# Interface mutations in a minibinder against a HotDog ACOT-type domain

The target is a HotDog ACOT-type domain-containing protein from a Lentisphaeria bacterium, possibly represented here by a single domain. Its binding site spans a group of strands, a largely hydrophobic helix face and neighbouring loops.

Target sequence: MEETLAFEGLSRITSHLVMTGDLGVSGNLFGGKVMAWMDEAAAIYAMWATGSEKVVTRRFSEILFDKPVRNGELLEFYCGRPKTGRTSITFDIVASVRGMVKCQAECTFVAVNPDGSKKEVDWAKSPLA

Starting binder, 85 residues: SLREEVRRRFEEARRIFEEVMEEYGESMTEEEREKLETFFQDVEIMYEFFLFFIDSSESAARFFARKFEHHYGLLLAYVEYIENR

The predicted pose of the binder on its target:
């Protein structure tokens, strides 16, 4: 119920099935794997929102790994609530299993040209408009 | 063409999903149904991203085609699980 509100304004971007190779020494999903999957999902959302074929991670807020994810669970990634900048987008990302939030962050991605320079985003042409 | 190839595979994924839901839907647990639906939805999402970029960036479109194929594989594996449990 309260977790349904945590997803308000967010869209599912992708999910990952947790397999034995993804586990850390604890027997739960390795935190490094969660961060990698989170970055990928966020990059996909940023590419779509900016229309840029290339984006780079600028920032993630604090991520707390206090809710374990287990082998065989399907970890879903949701993104939304964007704040737009000239070359950047800042938004929320939530990772959940069956509607239960496991971790979350605010993140910022920058649209870049093939040479790595910052790319000005035409927000009037964005699907967010 | 890449567009037509991915489209044909998406239509096949939809057919497979619909057939499994029709044949096995009543015998699936809630968790099984949720996973099956999520696997197909992720195929749809990657296909939509593929279509978003296909006319503007071949490299981005190919990235999403690879993600599409990854999720298509998960769908097929889970369908096989449902059919043989």
């Amino acid at each position: 119920m309260e977790e349904t509100l945590a997803f308000e304004g967010l869209s599912r971007i992708t999910s990952h099935l947790v397999m034995t190779g993804d586990l850390g020494v604890s027997g739960n999903l390795f935190g490094g794997k969660v961060m990698a999957w989170m970055d990928e999902a966020a990059a996909i959302y940023a590419m779509w929102a900016t229309g840029s074929e290339k984006v780079v991670t600028r920032r993630f807020s604090e991520i707390l790994f206090d809710k374990p994810v287990r082998n065989g669970e399907l970890l879903e990634f949701y993104c939304g609530r964007p704040k737009t900048g000239r070359t950047s987008i800042t938004f929320d990302i939530v990772a959940s299993v069956r509607g239960m939030v496991k971790c979350q962050a605010e993140c910022t991605f920058v649209a870049v040209n093939p040479d790595g320079s910052k790319k000005e985003v035409d927000w009037a042409k964005s699907p967010l408009a | 063409s890449l567009r037509e190839e991915v489209r044909r595979r998406f239509e096949e994924a939809r057919r497979i999903f619909e057939e499994v839901m029709e044949e096995y839907g009543e015998s699936m647990t809630e968790e099984e149904r949720e996973k099956l639906e999520t696997f197909f939805q992720d195929v749809e999402i990657m296909y939509e991203f593929f279509l978003f970029f296909i006319d503007s960036s071949e490299s981005a479109a190919r990235f999403f085609a690879r993600k599409f194929e990854h999720h298509y594989g998960l769908l097929l594996a889970y369908v096989e699980y449902i059919e043989n449990r």

Binder helix 2 crosses the target strands near R12 and L74 and reaches the target helix bearing I44, M47 and W48. Binder helix 3 also lies against that helix, between target E40 and E53. All complexes are modelled, and the outcomes drawn from them are predictions rather than measurements. Each trial mutates the incumbent, the best binder so far.

## The target helix and adjoining strands

Trial 1 introduces E34D, F52E and F64L, and the modelled complex suggests far looser binding than in the starting design. The shorter D34 loses the salt bridge to target R98. Glutamate at binder position 52 only grazes target W48, where phenylalanine rests against both W48 and P127, and L64 keeps target I44 but releases M47. Placing charge beside nonpolar surface is plausibly costly, although all three losses may contribute.

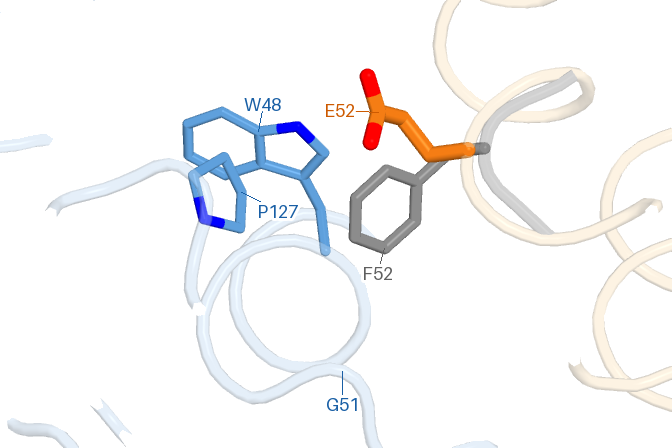
F52E is shown with the old side chain in gray, the new in orange, and target W48, G51 and P127 in blue. Each close-up shows one of several predicted models, with close polar atoms joined by dashes; the discussion ignores those that don't recur across predictions.

In trial 2, F49M and F63M are expected to strengthen the complex. M49 retains target I44 and W48 while giving up I13, and binder position 63 shifts from target I44 to M47. Binder F53 and K67 gain packing against target E53 and I44, respectively. Flexible methionines may fit this helix face better than rigid rings do. Both are carried forward in the new incumbent.

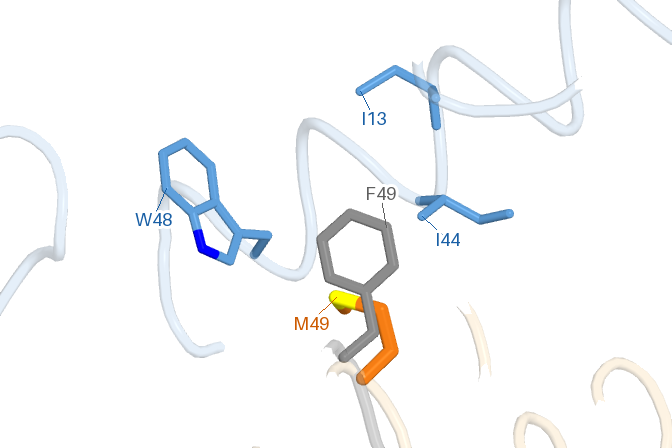
F49M is shown with target I13, I44 and W48.

Trial 3 combines F39L, Q41M and F64Y, and one would expect this variant to bind more weakly than the incumbent. L39 loses target L17 and scarcely reaches L74. M41 lies against target R12 but cannot reproduce glutamine's hydrogen bond, while Y64 preserves contact with target I44 and M47. The missing hydrogen bond, or a hydroxyl in nonpolar surroundings, could account for the decline.

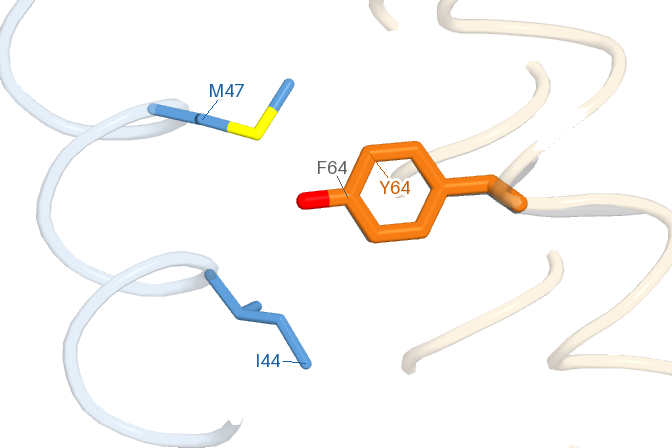
F64Y is shown with target I44 and M47.

If we introduce L36F, T38V and M46F in trial 4, the prediction is looser binding. Binder position 36 has no stable target contact in either form, V38 still meets target L74, and F46 still meets target I44. Elsewhere, binder E31 loses its salt bridge to target R98, binder F39 leaves target L74, and binder D42 loses its hydrogen bond to the target S15 backbone. The added rings may disturb the seating of helix 2.

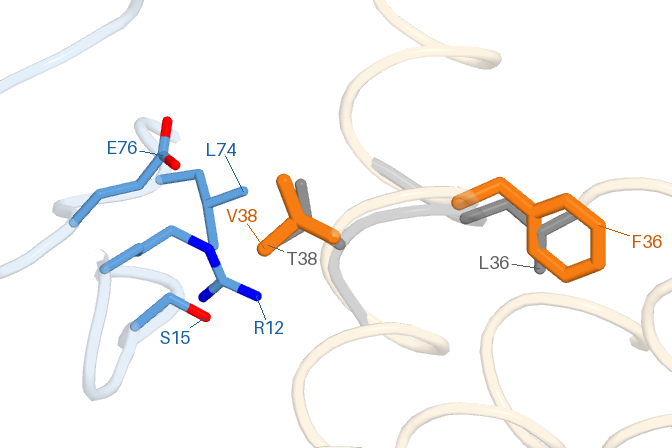
T38V and L36F are shown with target R12, S15, L74 and E76.

## The target loops and polar contacts

For E31L and F53L in trial 5, the model suggests much looser binding. L31 gives up both packing and a salt bridge with target R98. Binder F53 spans target M47, G51, S52 and E53, whereas leucine contacts W48 instead, and the hydrogen bond from binder S57 to target E53 disappears. The broad ring appears to help seat the binder against this loop.

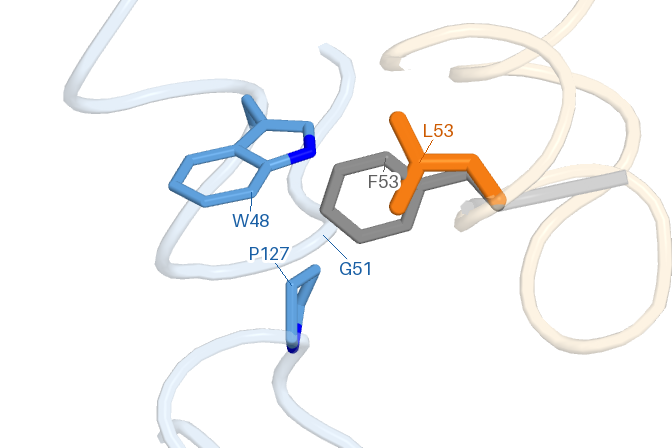
F53L is shown with target W48, G51 and P127, with the old binder laid onto the new pose.

In trial 6, T38S, D42E and F53I are expected to weaken the complex greatly. The variant cannot be placed reliably, so its contacts are unknown. In the incumbent, binder D42 forms a salt bridge with target R12, touches T14 and hydrogen bonds to both the backbone and side chain of S15. An extra methylene could upset this arrangement, though the smaller S38 and loss of the binder's F53 ring may also matter.

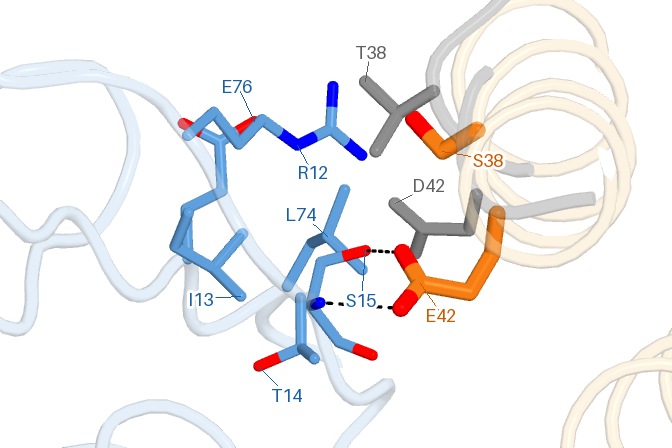
D42E and T38S are shown with target R12, I13, T14, S15, L74 and E76.

Trial 7 carries T38S, F53A and F64D, and one would expect far weaker binding. Again the model finds no dependable placement. The mutations remove two rings that cover target I44, M47 and the following loop, and burying aspartate there would probably carry a large desolvation cost.

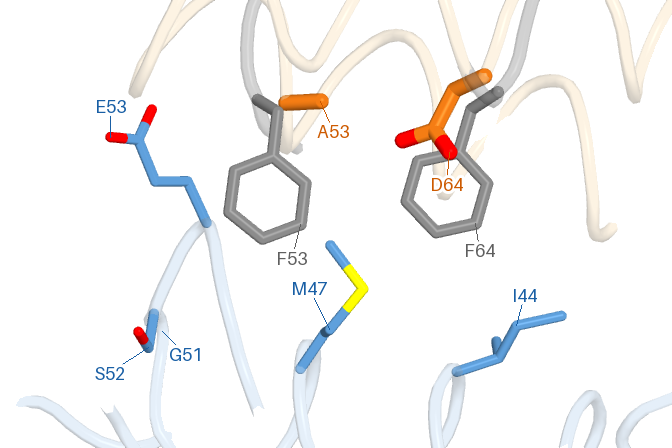
F53A and F64D are shown with target I44, M47, G51, S52 and E53, with the variant laid onto the earlier pose.

If we introduce E34D and K67N in trial 8, predicted binding is much looser. D34 loses target R98 and sits near the like-charged target E76. N67 only brushes target E40, whereas lysine forms a salt bridge with it and also rests on target I44. Both shorter side chains seem to sacrifice useful reach, and asparagine also removes a complementary charge.

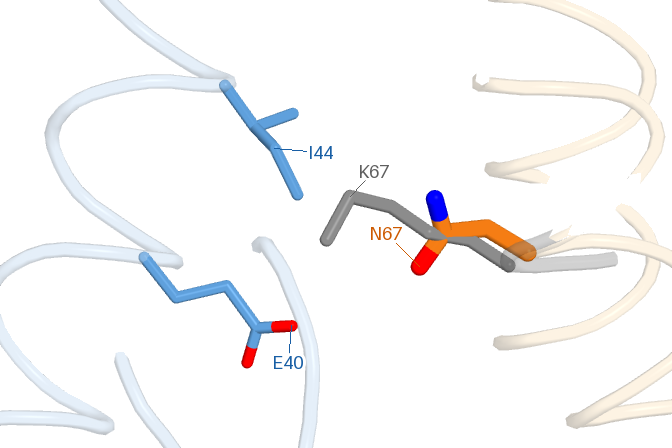
K67N is shown with target E40 and I44.

## The two ends of the interface

For E34H and F39N in trial 9, the modelled complex suggests essentially unchanged binding, and the incumbent stays. H34 exchanges the salt bridge with target R98 for a hydrogen bond to target E76. N39 leaves target L17 and L74, while binder K35 gains contact with L17. These replacements may offset the losses.

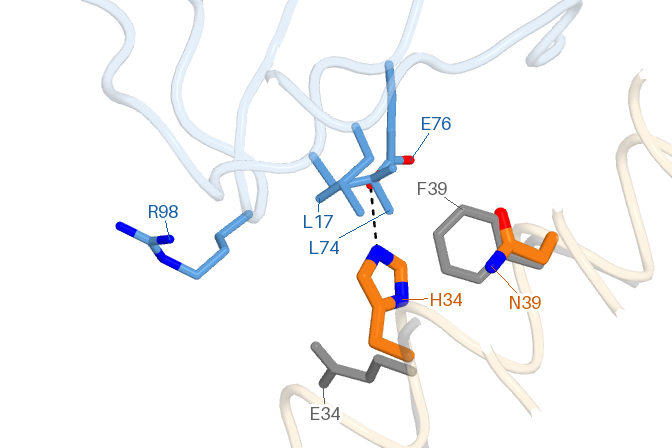
E34H and F39N are shown with target L17, L74, E76 and R98.

In trial 10, F52L and A60S are expected to weaken the complex. Binder F52 covers target W48, G51 and P127, but leucine merely skims M47 and W48. S60 replaces alanine's packing against target E53 with a hydrogen bond to its backbone. That bond may be too little to repay the lost aromatic surface.

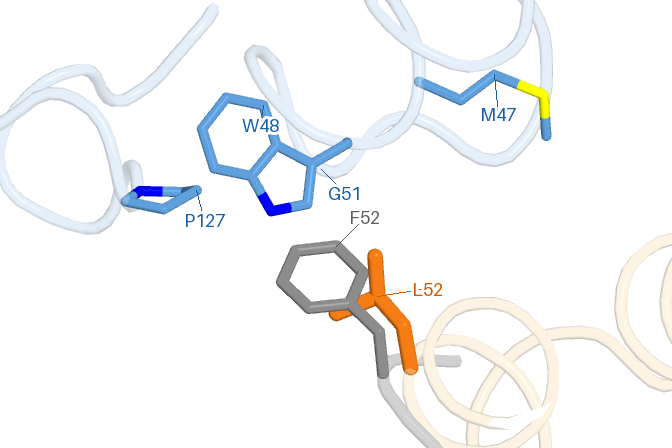
F52L is shown with target M47, W48, G51 and P127.

Trial 11 combines E34K, F53L and M63F, and one would expect much weaker binding. K34 has no lasting contact, having replaced a partner of target R98 with a like charge. L53 keeps only target E53, and F63 loses target M47. The result resembles the earlier F53L variant, although neither isolates that mutation.

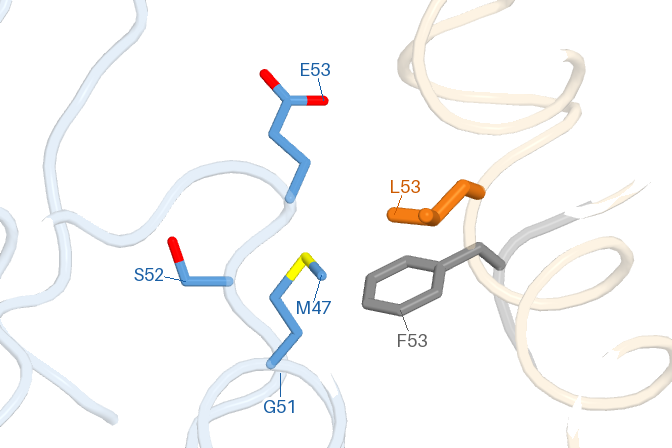
F53L is shown with target M47, G51, S52 and E53.

If we introduce E22R and F39G in trial 12, predicted binding holds roughly steady, and neither is kept. Position 22, on binder helix 1, engages the target in neither form. G39 abandons target L17 and L74, and binder K35 again picks up L17. The F39 ring thus appears dispensable despite its contacts.

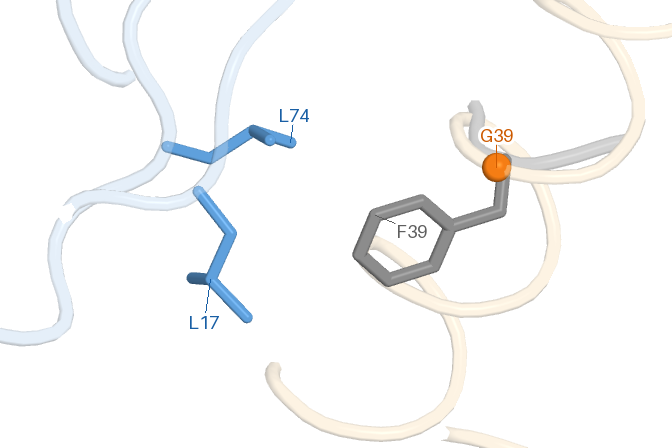
F39G is shown with target L17 and L74.

For E34H, T38V and H70R in trial 13, the model suggests tighter binding. H34 replaces the salt bridge to target R98 with packing and hydrogen bonds to target E76. V38 keeps target L74 and adds R12. R70 forms a salt bridge with target E40, where histidine has no stable contact. Arginine's length and charge offer an attractive explanation, since earlier variants containing E34H or T38V show no gain, but those carry other mutations too. All three enter the new incumbent.

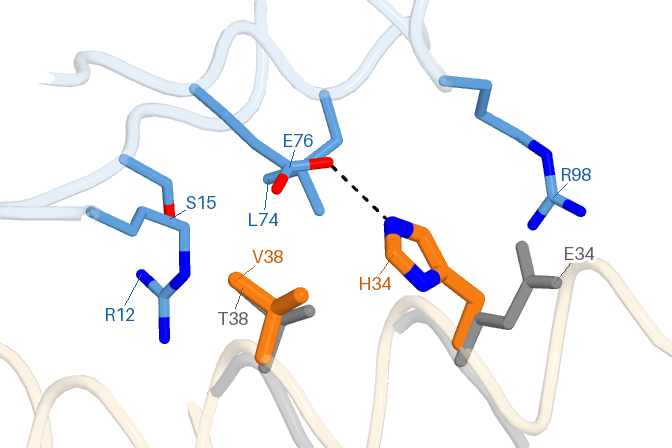
T38V and E34H are shown with target R12, S15, L74, E76 and R98.

## The strand surface and its rim

In trial 14, E31D, F39G and R85Q are expected to leave the complex about as stable, and they are not retained. Either acid at binder position 31 only grazes target R98, and binder position 85 makes no lasting contact. Removing the F39 ring again loses target L17 and L74, with binder K35 perhaps compensating at L17.

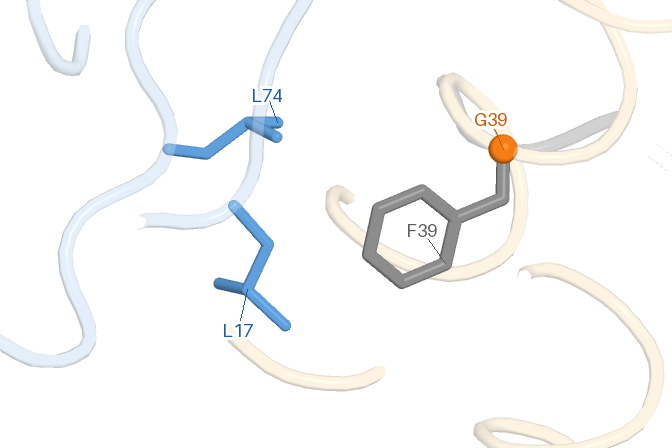
F39G is shown beside target L17 and L74.

Trial 15 carries F39W, D42Y and M46N, and one would expect far weaker binding. No reliable bound arrangement emerges. Tyrosine lacks the charge and compactness that suit D42 to target R12 and S15, asparagine puts a polar group where methionine meets target I44, and tryptophan adds bulk. Any of these could contribute.

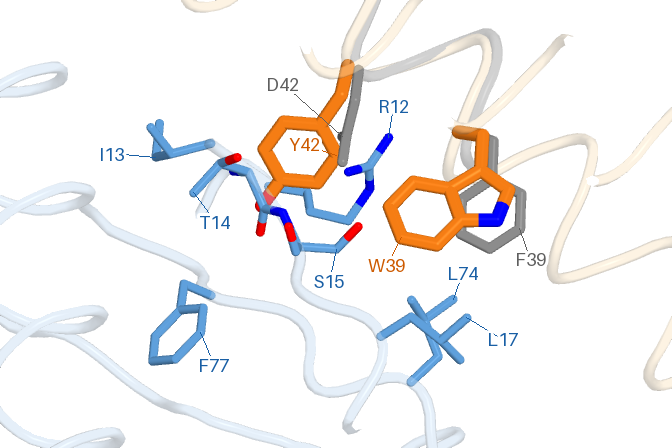
D42Y and F39W are shown with target R12, T14, S15, L17 and L74, with the variant laid onto the earlier pose.

If we introduce only E31D and R85Q in trial 16, predicted binding is about the same, and the incumbent stays. D31 remains marginal to target R98, and the binder's terminal residue remains unengaged. This variant differs from that of trial 14 only at position 39, supporting the inference that F39G is nearly neutral.

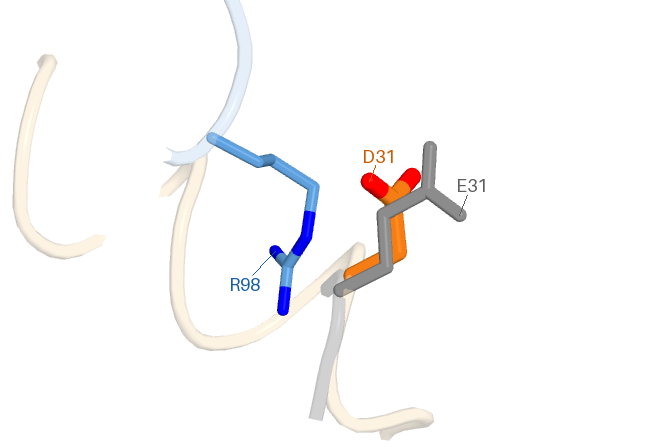
E31D is shown with target R98.

## The end of the target helix

For F52Y and S57H in trial 17, the modelled complex suggests little change in binding, and neither is adopted. Y52 keeps target W48 and G51, loses P127 and hydrogen bonds to the W48 backbone. H57 touches target E53 without serine's hydrogen bond. Preserving a ring may explain why this variant fares better than those with leucine or glutamate at binder position 52.

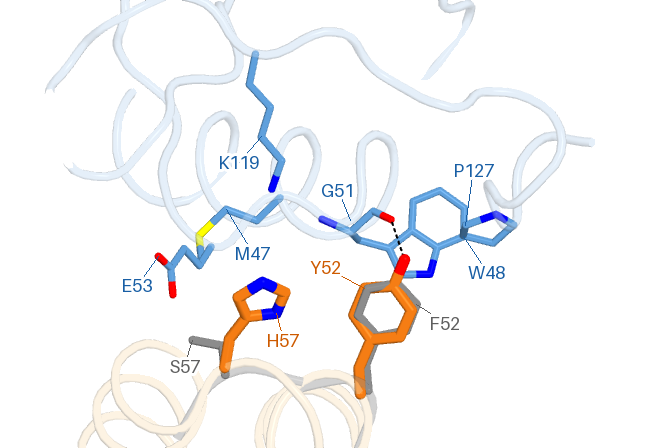
F52Y and S57H are shown with target M47, W48, G51, E53, K119 and P127.

In trial 18, M63F, F68V and E80Q are expected to weaken the complex. F63 loses target M47 and only brushes I44, while binder F53 and K67 lose the packing gained in trial 2. Binder positions 68 and 80 have no stable target contacts before or after. This fits a preference for M63, although F68V could also disturb the binder's own packing.

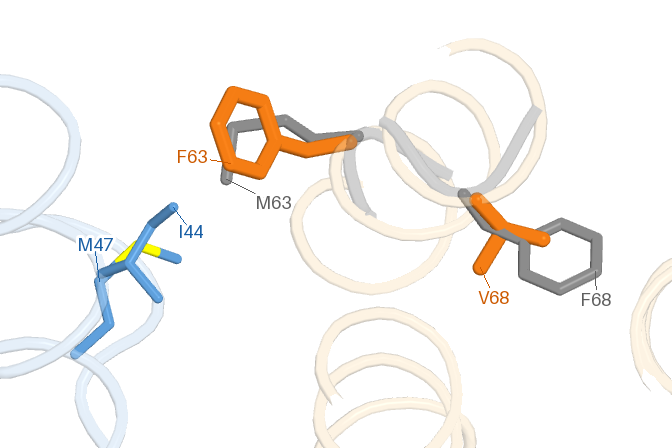
M63F and F68V are shown with target I44 and M47.

## The whole interface

The best design is that of trial 13, carrying E34H, T38V, F49M, F63M and H70R. Its interface is modelled with confidence, and it is predicted to bind far better than the starting design.

Final binder: SLREEVRRRFEEARRIFEEVMEEYGESMTEEERHKLEVFFQDVEIMYEMFLFFIDSSESAARMFARKFERHYGLLLAYVEYIENR

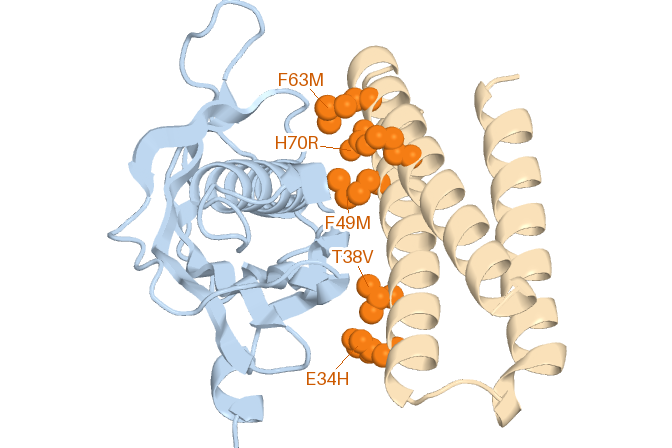
The final complex is shown with the target in pale blue, the binder in pale orange and side chains that differ from the start as orange spheres.

Because mutations come in groups, preferences at single positions are inferences. The predictions favor hydrophobic cover over the target helix and following loop, with methionines at binder positions 46, 49 and 63, an aromatic ring at 52, and phenylalanines at 53 and 64. They also favor a short acid at binder position 42 for target R12 and S15, and long basic side chains at binder positions 67 and 70 for target E40. Along the strands, binder V38 and Q41 fit well, position 34 accepts glutamate or histidine, and position 39 can do without its ring. The predictions argue against shrinking the binder's rings at 52 and 53, placing acids against the hydrophobic patch, enlarging D42, or shortening the charged side chains at 34 and 67 to aspartate and asparagine.